Nanobody variants against UPF0358 protein SSP1677

The surface this nanobody covers on UPF0358 protein SSP1677 is helical, with acidic and basic side chains interspersed among leucines, methionines and polar residues. All structures and binding outcomes here are computed by a model; none is measured.

Target sequence: MEKNQKINNAAYDQLNKDADRILQLIKVQMDNLTLPQCPLYEEVLDTQMFGLQKEVDFAVQLGLVDREVGKDLMLRLEKELSKLHDAFTNV

Starting nanobody: QLQLQESGPGLVKPSETLSLTCTVSGGSISLRRYYWGWIRQPPGKGLEWIGHIYVGGDTDYNPSLENRVTISVDTSKNQFSLKLSSVTAADTAVYYCARELPRSGYIDHRGQGTLVTVSS

Computed backbone of the complex, before any changes:
């Protein structure tokens, strides 16, 4: 009973830590829009997003994280990534 | 700034084809990242997803409408289009075009909407 809550909290905390790492990568790119861009930045970010999605899917499938919580976490990141892509198309 | 604008006839006769065009400005529809979709809202009802198209790939349609819907893209005009055949009064709605994020399906940009009335 208490162990299941503790494991669920730990899974959610780890997902947030991994999401924050990706968010930091997005923020670095946003802060450097006028500098020469690594031509692979989109591929790197897409790969990171794919990896996190697999972590979320795993946690949801095991019942460690609620499905809607996982979707909201991924949506938060996707909105920030979309802002980055839009910013590049306007430079 | 990315903007979407619907255009097309506001009045369509029953049994005919409803045809709408969405013109995209401030961004490119040719980018192989986003889905370009259509939604509608019948009077006094909730939003209904019609379908979307990926410029480098396939269409996906609401199963309740799929036999009457065609969504297409014209990259040279930076536009995408909806055709809905064999319309009835039930197809009267405000129609919106939209850009959808690829992983979540979240609509991050939407047109102002255009009312299409199906009437004799």
């Amino acid at each position: 009973m208490e162990k299941n809550q503790k494991i669920n909290n730990a899974a959610y905390d780890q997902l947030n830590k991994d999401a924050d790492r990706i968010l930091q990568l997005i923020k670095v790119q946003m802060d450097n829009l006028t500098l020469p861009q690594c031509p692979l930045y989109e591929e790197v970010l897409d790969t990171q997003m794919f990896g996190l999605q697999k972590e979320v899917d795993f946690a949801v499938q095991l019942g460690l994280v609620d499905r809607e919580v996982g979707k909201d976490l991924m949506l938060r990141l996707e909105k920030e990534l979309s802002k980055l892509h839009d910013a590049f198309t306007n430079v | 700034q990315l903007q979407l604008q619907e255009s097309g006839p506001g009045l369509v006769k029953p049994s005919e084809t409803l045809s709408l065009t969405c013109t995209v400005s401030g961004g490119s529809i040719s980018l192989r990242r986003y889905y370009w979709g259509w939604i509608r809202q019948p009077p006094g009802k909730g939003l209904e997803w019609i379908g979307h198209i990926y410029v480098g790939g396939d269409t996906d349609y609401n199963p309740s409408l799929e036999n009457r819907v065609t969504i297409s893209v014209d990259t040279s005009k930076n536009q995408f289009s909806l055709k809905l055949s064999s319309v009835t009064a039930a197809d009267t709605a405000v129609y919106y075009c939209a850009r959808e994020l690829p992983r979540s399906g979240y609509i991050d940009h939407r047109g102002q909407g255009t009312l299409v009335t199906v009437s004799s």

Numbering is sequential along each chain. Every replacement is made in the binder and judged against the baseline, the best design so far.

1. What does R103T do in CDR3, where arginine rests against target M49 and E78 and makes a backbone hydrogen bond with E78? Computed binding goes down sharply, and no reliable pose emerges. Losing the long side chain's packing may be the cause.

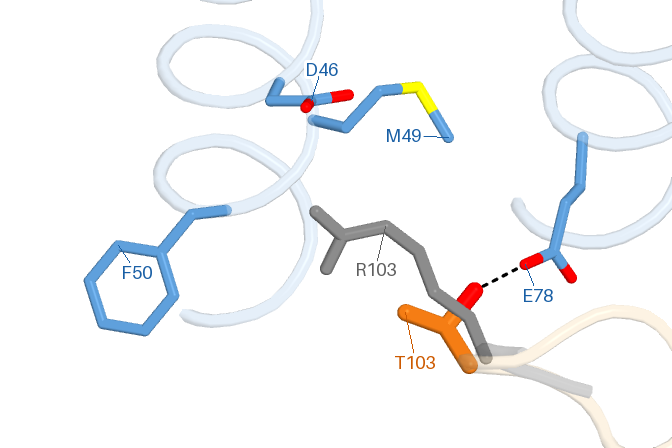
R103T near target M49 and E78, with the old side chain gray, the new one orange and target residues blue. The close-ups each come from a single predicted structure, whose polar contacts are dashed; the discussion ignores those that don't recur across predictions.

2. How does Y106R fare, replacing a CDR3 tyrosine that lies against target L75 and K79? It is predicted to be harmful. The binder's placement is uncertain, but a positive charge may sit poorly beside target K79.

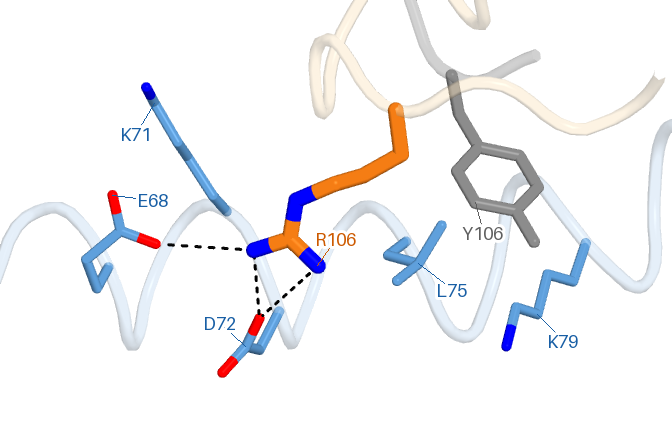
Y106R with target L75 and K79.

3. What follows from R33Y in CDR1, where arginine forms a salt bridge with target D46 and both hydrogen-bonds to and leans on H85? Computed binding goes up greatly, and this becomes the baseline. The tyrosine hydrogen-bonds to target E78 and covers L81, S82 and H85. Its ring probably suits this partly nonpolar patch while holding the hydroxyl within reach of the acid.

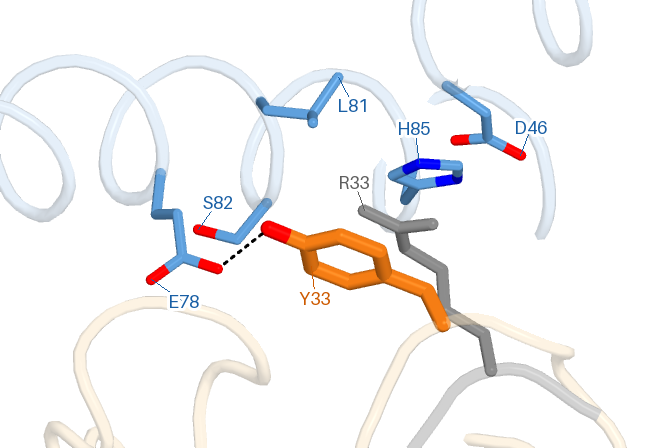
R33Y with target D46, E78, L81, S82 and H85.

4. What about S104R in CDR3, where serine touches target L75 and hydrogen-bonds to E78 through both backbone and side chain? It is predicted to be very harmful, leaving no dependable pose. Arginine may be too bulky for a place where a small hydroxyl meets the acid.

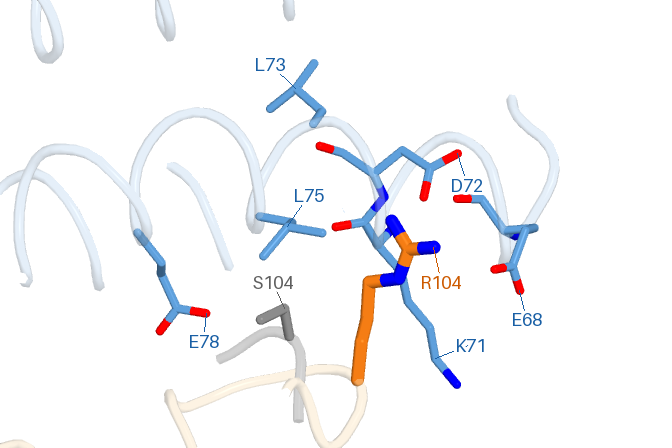
S104R laid onto the earlier pose, near target L75 and E78.

5. How does Y33T compare, given the tyrosine's hydrogen bond to target E78 and its contact with L81, S82 and H85? Computed binding goes down. Threonine only grazes target E42 and H85, and seems too short to do the ring's work.

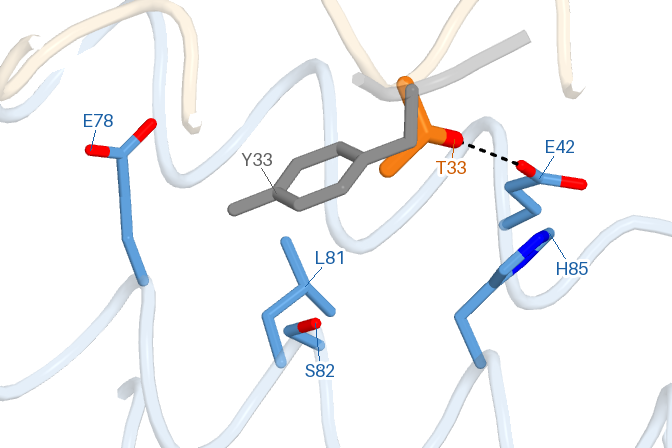
Y33T with target E42, E78 and H85.

6. What happens when Y33N puts an amide in place of that tyrosine, beside target E78, L81, S82 and H85? Computed binding goes down steeply, and the pose is unresolved. Asparagine can form hydrogen bonds, but probably lacks the necessary reach and surface.

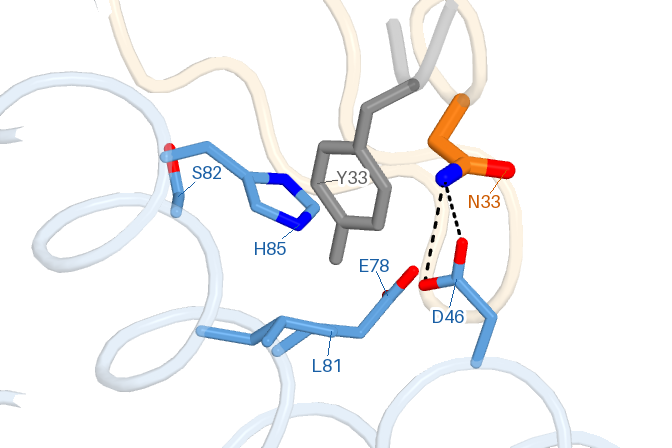
Y33N with target E78, L81 and H85.

7. What comes of Y33L/S104R, which replaces two hydrogen-bond partners of target E78, the first also touching L81, S82 and H85 and the second L75? The pair is predicted to be very harmful, with no trustworthy pose. S104R alone is already damaging, so leucine's share is unknown.

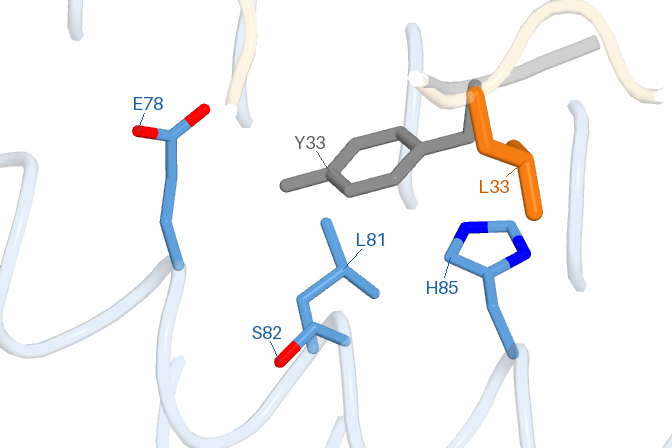
Y33L laid onto the earlier pose, near target E78, L81, S82 and H85.

8. How does CDR3 respond to L101N/P102Y, where leucine rests on target E78 and proline only brushes it? Computed binding goes far down, and the binder cannot be placed reliably. Lost nonpolar contact or lost loop stiffness could each contribute.

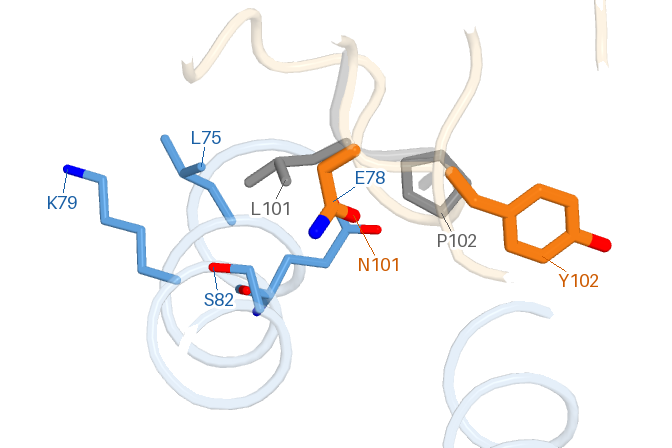
L101N/P102Y laid onto the earlier pose, near target E78 and K79.

9. What does R99K do to a CDR3 position that forms a salt bridge with target D86? It is predicted to be harmful. Lysine keeps the charge but scarcely reaches D86, although binder R103 gains contacts with target D46 and F50. Arginine's longer, forked side chain probably bridges the gap better.

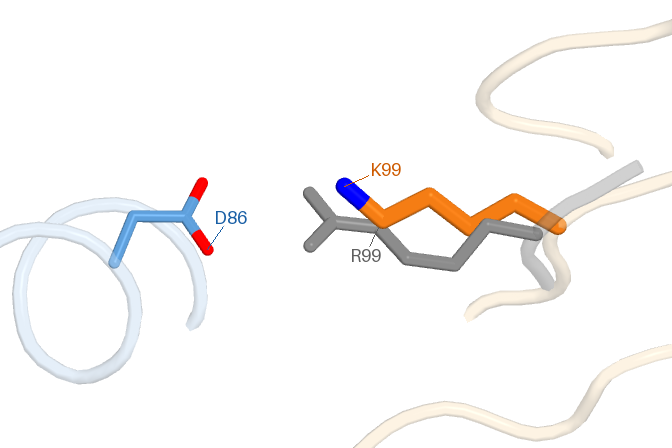
R99K with target D86.

10. What results from Y33I/R103D, where both old residues hydrogen-bond to target E78, the tyrosine covering L81, S82 and H85 and the arginine M49, Q53, M74 and E78? Computed binding goes down heavily, with no settled pose. The missing ring and a new negative charge near target E78 are both plausible causes.

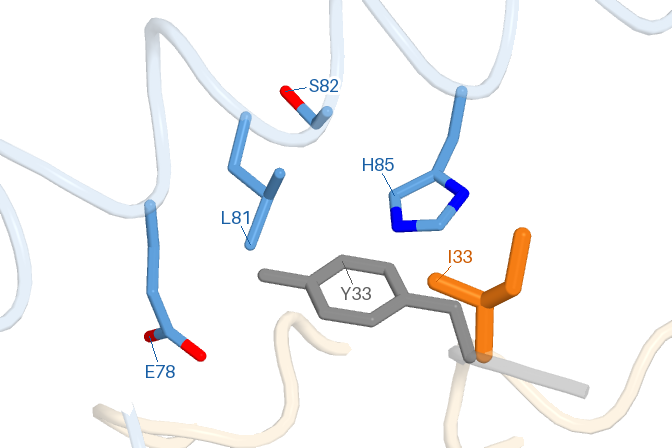
Y33I laid onto the earlier pose, near target E78, L81 and H85.

11. How does L101F/P102G fare, replacing the leucine that lies on target E78 and the proline that skims it? It is predicted to be very harmful. No reliable contacts are available to explain this, though exchanging rigid proline for flexible glycine may loosen the loop.

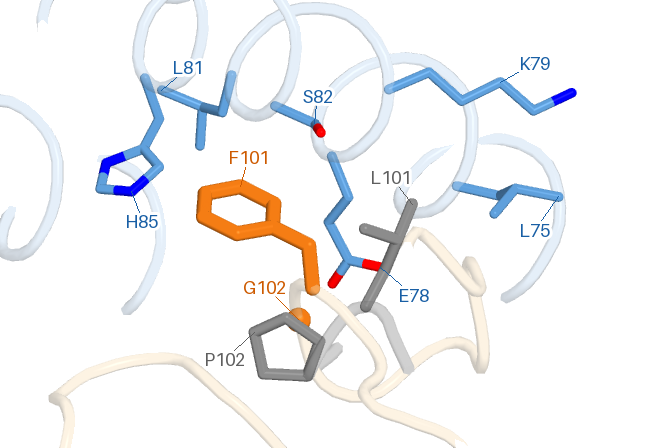
L101F/P102G with target L75, E78, K79 and S82.

12. What about L101F/Y106G, replacing the leucine on target E78 and the tyrosine on L75 and K79? The pair is predicted to be helpful and joins R33Y in the baseline. Binder F101 spreads across target L75, E78, K79 and S82, while G106 hardly meets L75. Binder Y34 also moves its hydrogen bond and packing from target S82 to H85. The new ring may take over surface the old one vacates, but neither replacement is tested alone.

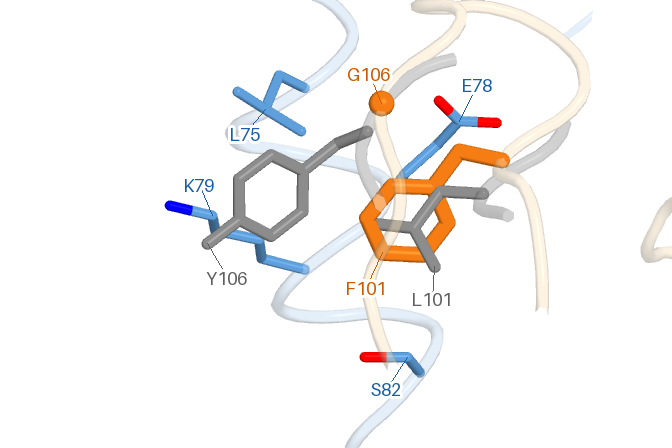
L101F/Y106G with target L75, E78, K79 and S82.

13. What follows from F101L/R103V, where phenylalanine covers target L75, E78, K79 and S82, and arginine lies along M49, F50, Q53, M74 and E78? Computed binding is about unchanged, so the baseline stays. Leucine touches only target E78, while valine meets M74, L75 and E78 and keeps the backbone hydrogen bond. The pose shifts, bringing binder L31 and R32 to target D46 while binder Y33 leaves target L81 and H85. The new contacts may offset the lost ones.

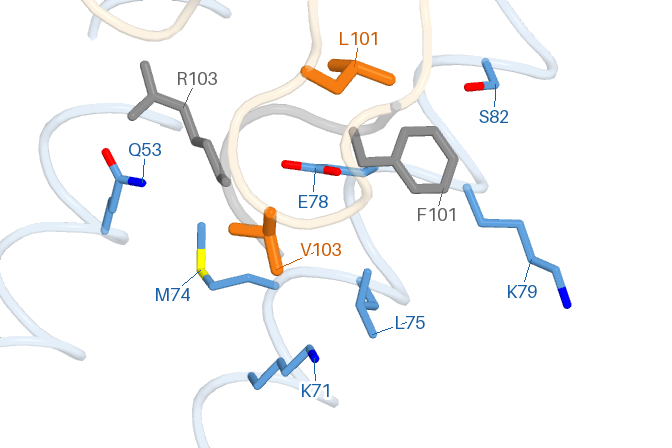
F101L/R103V with target M74, L75, E78 and K79.

14. What does G106I/D108S do at two CDR3 positions that only brush target L75 and S82, respectively? It is predicted to be harmless, but is not carried forward. Isoleucine grazes target K79 and S82, and serine grazes H85. The pose shifts here too, with CDR1 trading contacts at target L81 and H85 for others at D46 and F50, apparently an even exchange.

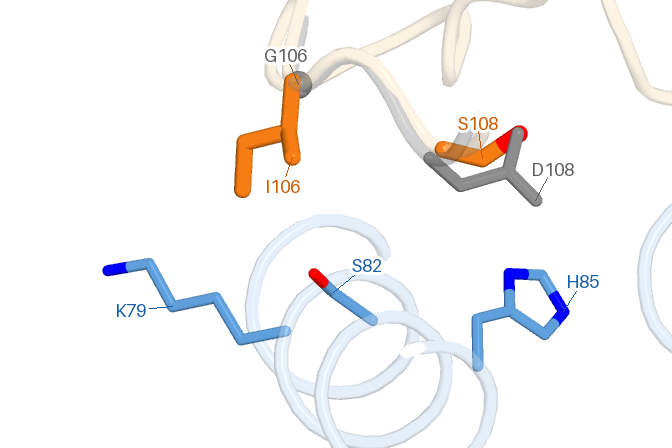
G106I/D108S with the old binder laid onto the new pose, near target K79, S82 and H85.

15. How does R99L fare, putting a nonpolar side chain where arginine pairs with target D86? Computed binding goes down sharply. Leucine finds no lasting contact with the target. Together with R99K, this suggests that the salt bridge matters and needs both charge and reach.

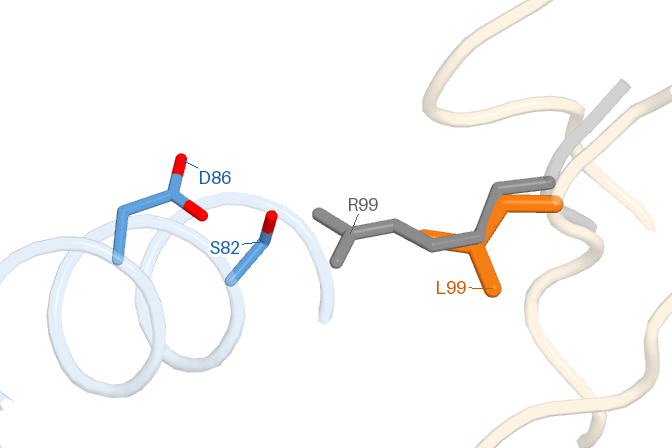
R99L with target S82 and D86.

16. What does Y33I do alone, where tyrosine now hydrogen-bonds to target E78 and lies against E78, L81 and H85? It is predicted to be very harmful. Isoleucine keeps only the H85 contact, and binder Y34 loses its hydrogen bond to that histidine. Nonpolar bulk alone seems a poor substitute for a ring bearing a hydroxyl.

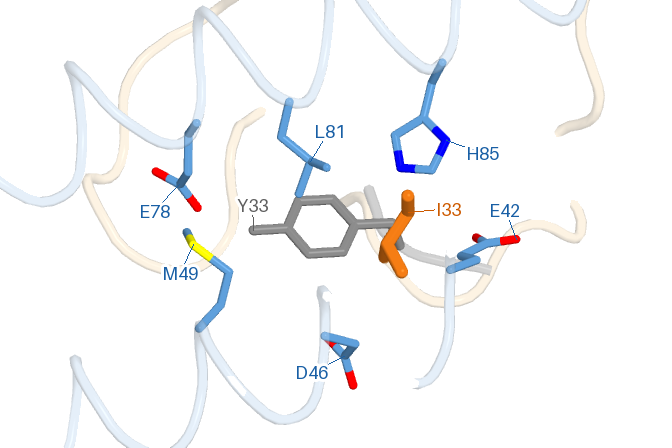
Y33I with target E78, L81 and H85.

17. What happens with D60N in CDR2, where aspartate has no consistent contact with the target? Computed binding stays about level, and the baseline is kept. Asparagine makes no lasting contact either, which probably explains why removing the charge matters so little.

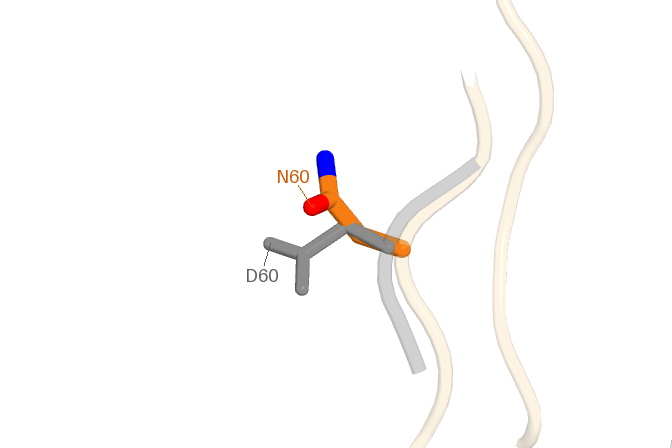
D60N, with no target residue near enough to be drawn.

The best design overall is that of trial 12, carrying R33Y/L101F/Y106G. Its computed binding is far better than the starting nanobody's, and its interface is predicted with confidence.

Final nanobody: QLQLQESGPGLVKPSETLSLTCTVSGGSISLRYYYWGWIRQPPGKGLEWIGHIYVGGDTDYNPSLENRVTISVDTSKNQFSLKLSSVTAADTAVYYCAREFPRSGGIDHRGQGTLVTVSS

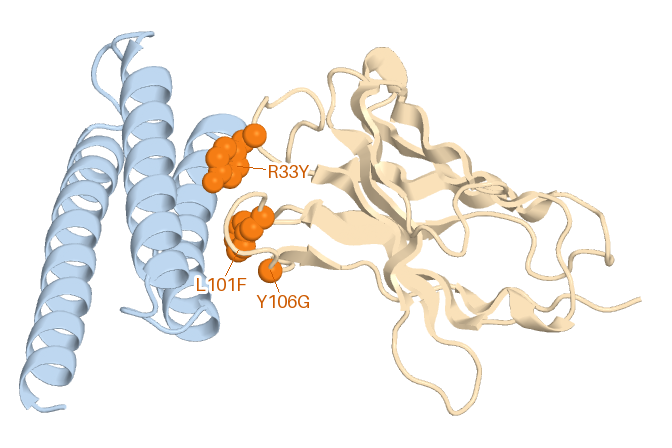
The whole final complex, with the target pale blue, the binder pale orange and side chains that differ from the start as orange spheres.

The predictions favor a binder that surrounds target E78 with hydrogen bonds and covers the helical surface on either side. Binder position 33 does best as tyrosine, whose hydroxyl can reach target E78 while its ring lies on L81 and H85. Position 99 does best as arginine, paired with target D86, and position 104 as a small serine bonded to target E78. Binder F101, accompanied by G106, gives broad nonpolar packing. Binder R103 extends the interface toward target M49 and F50, although valine is tolerated there alongside L101 in a shifted pose.

The predictions disfavor shorter side chains or arginine at binder position 33, lysine or leucine at 99, threonine at 103, and arginine at 104 or 106. An acid at 103 and the loss of binder P102 also look risky, though both are seen only in paired replacements.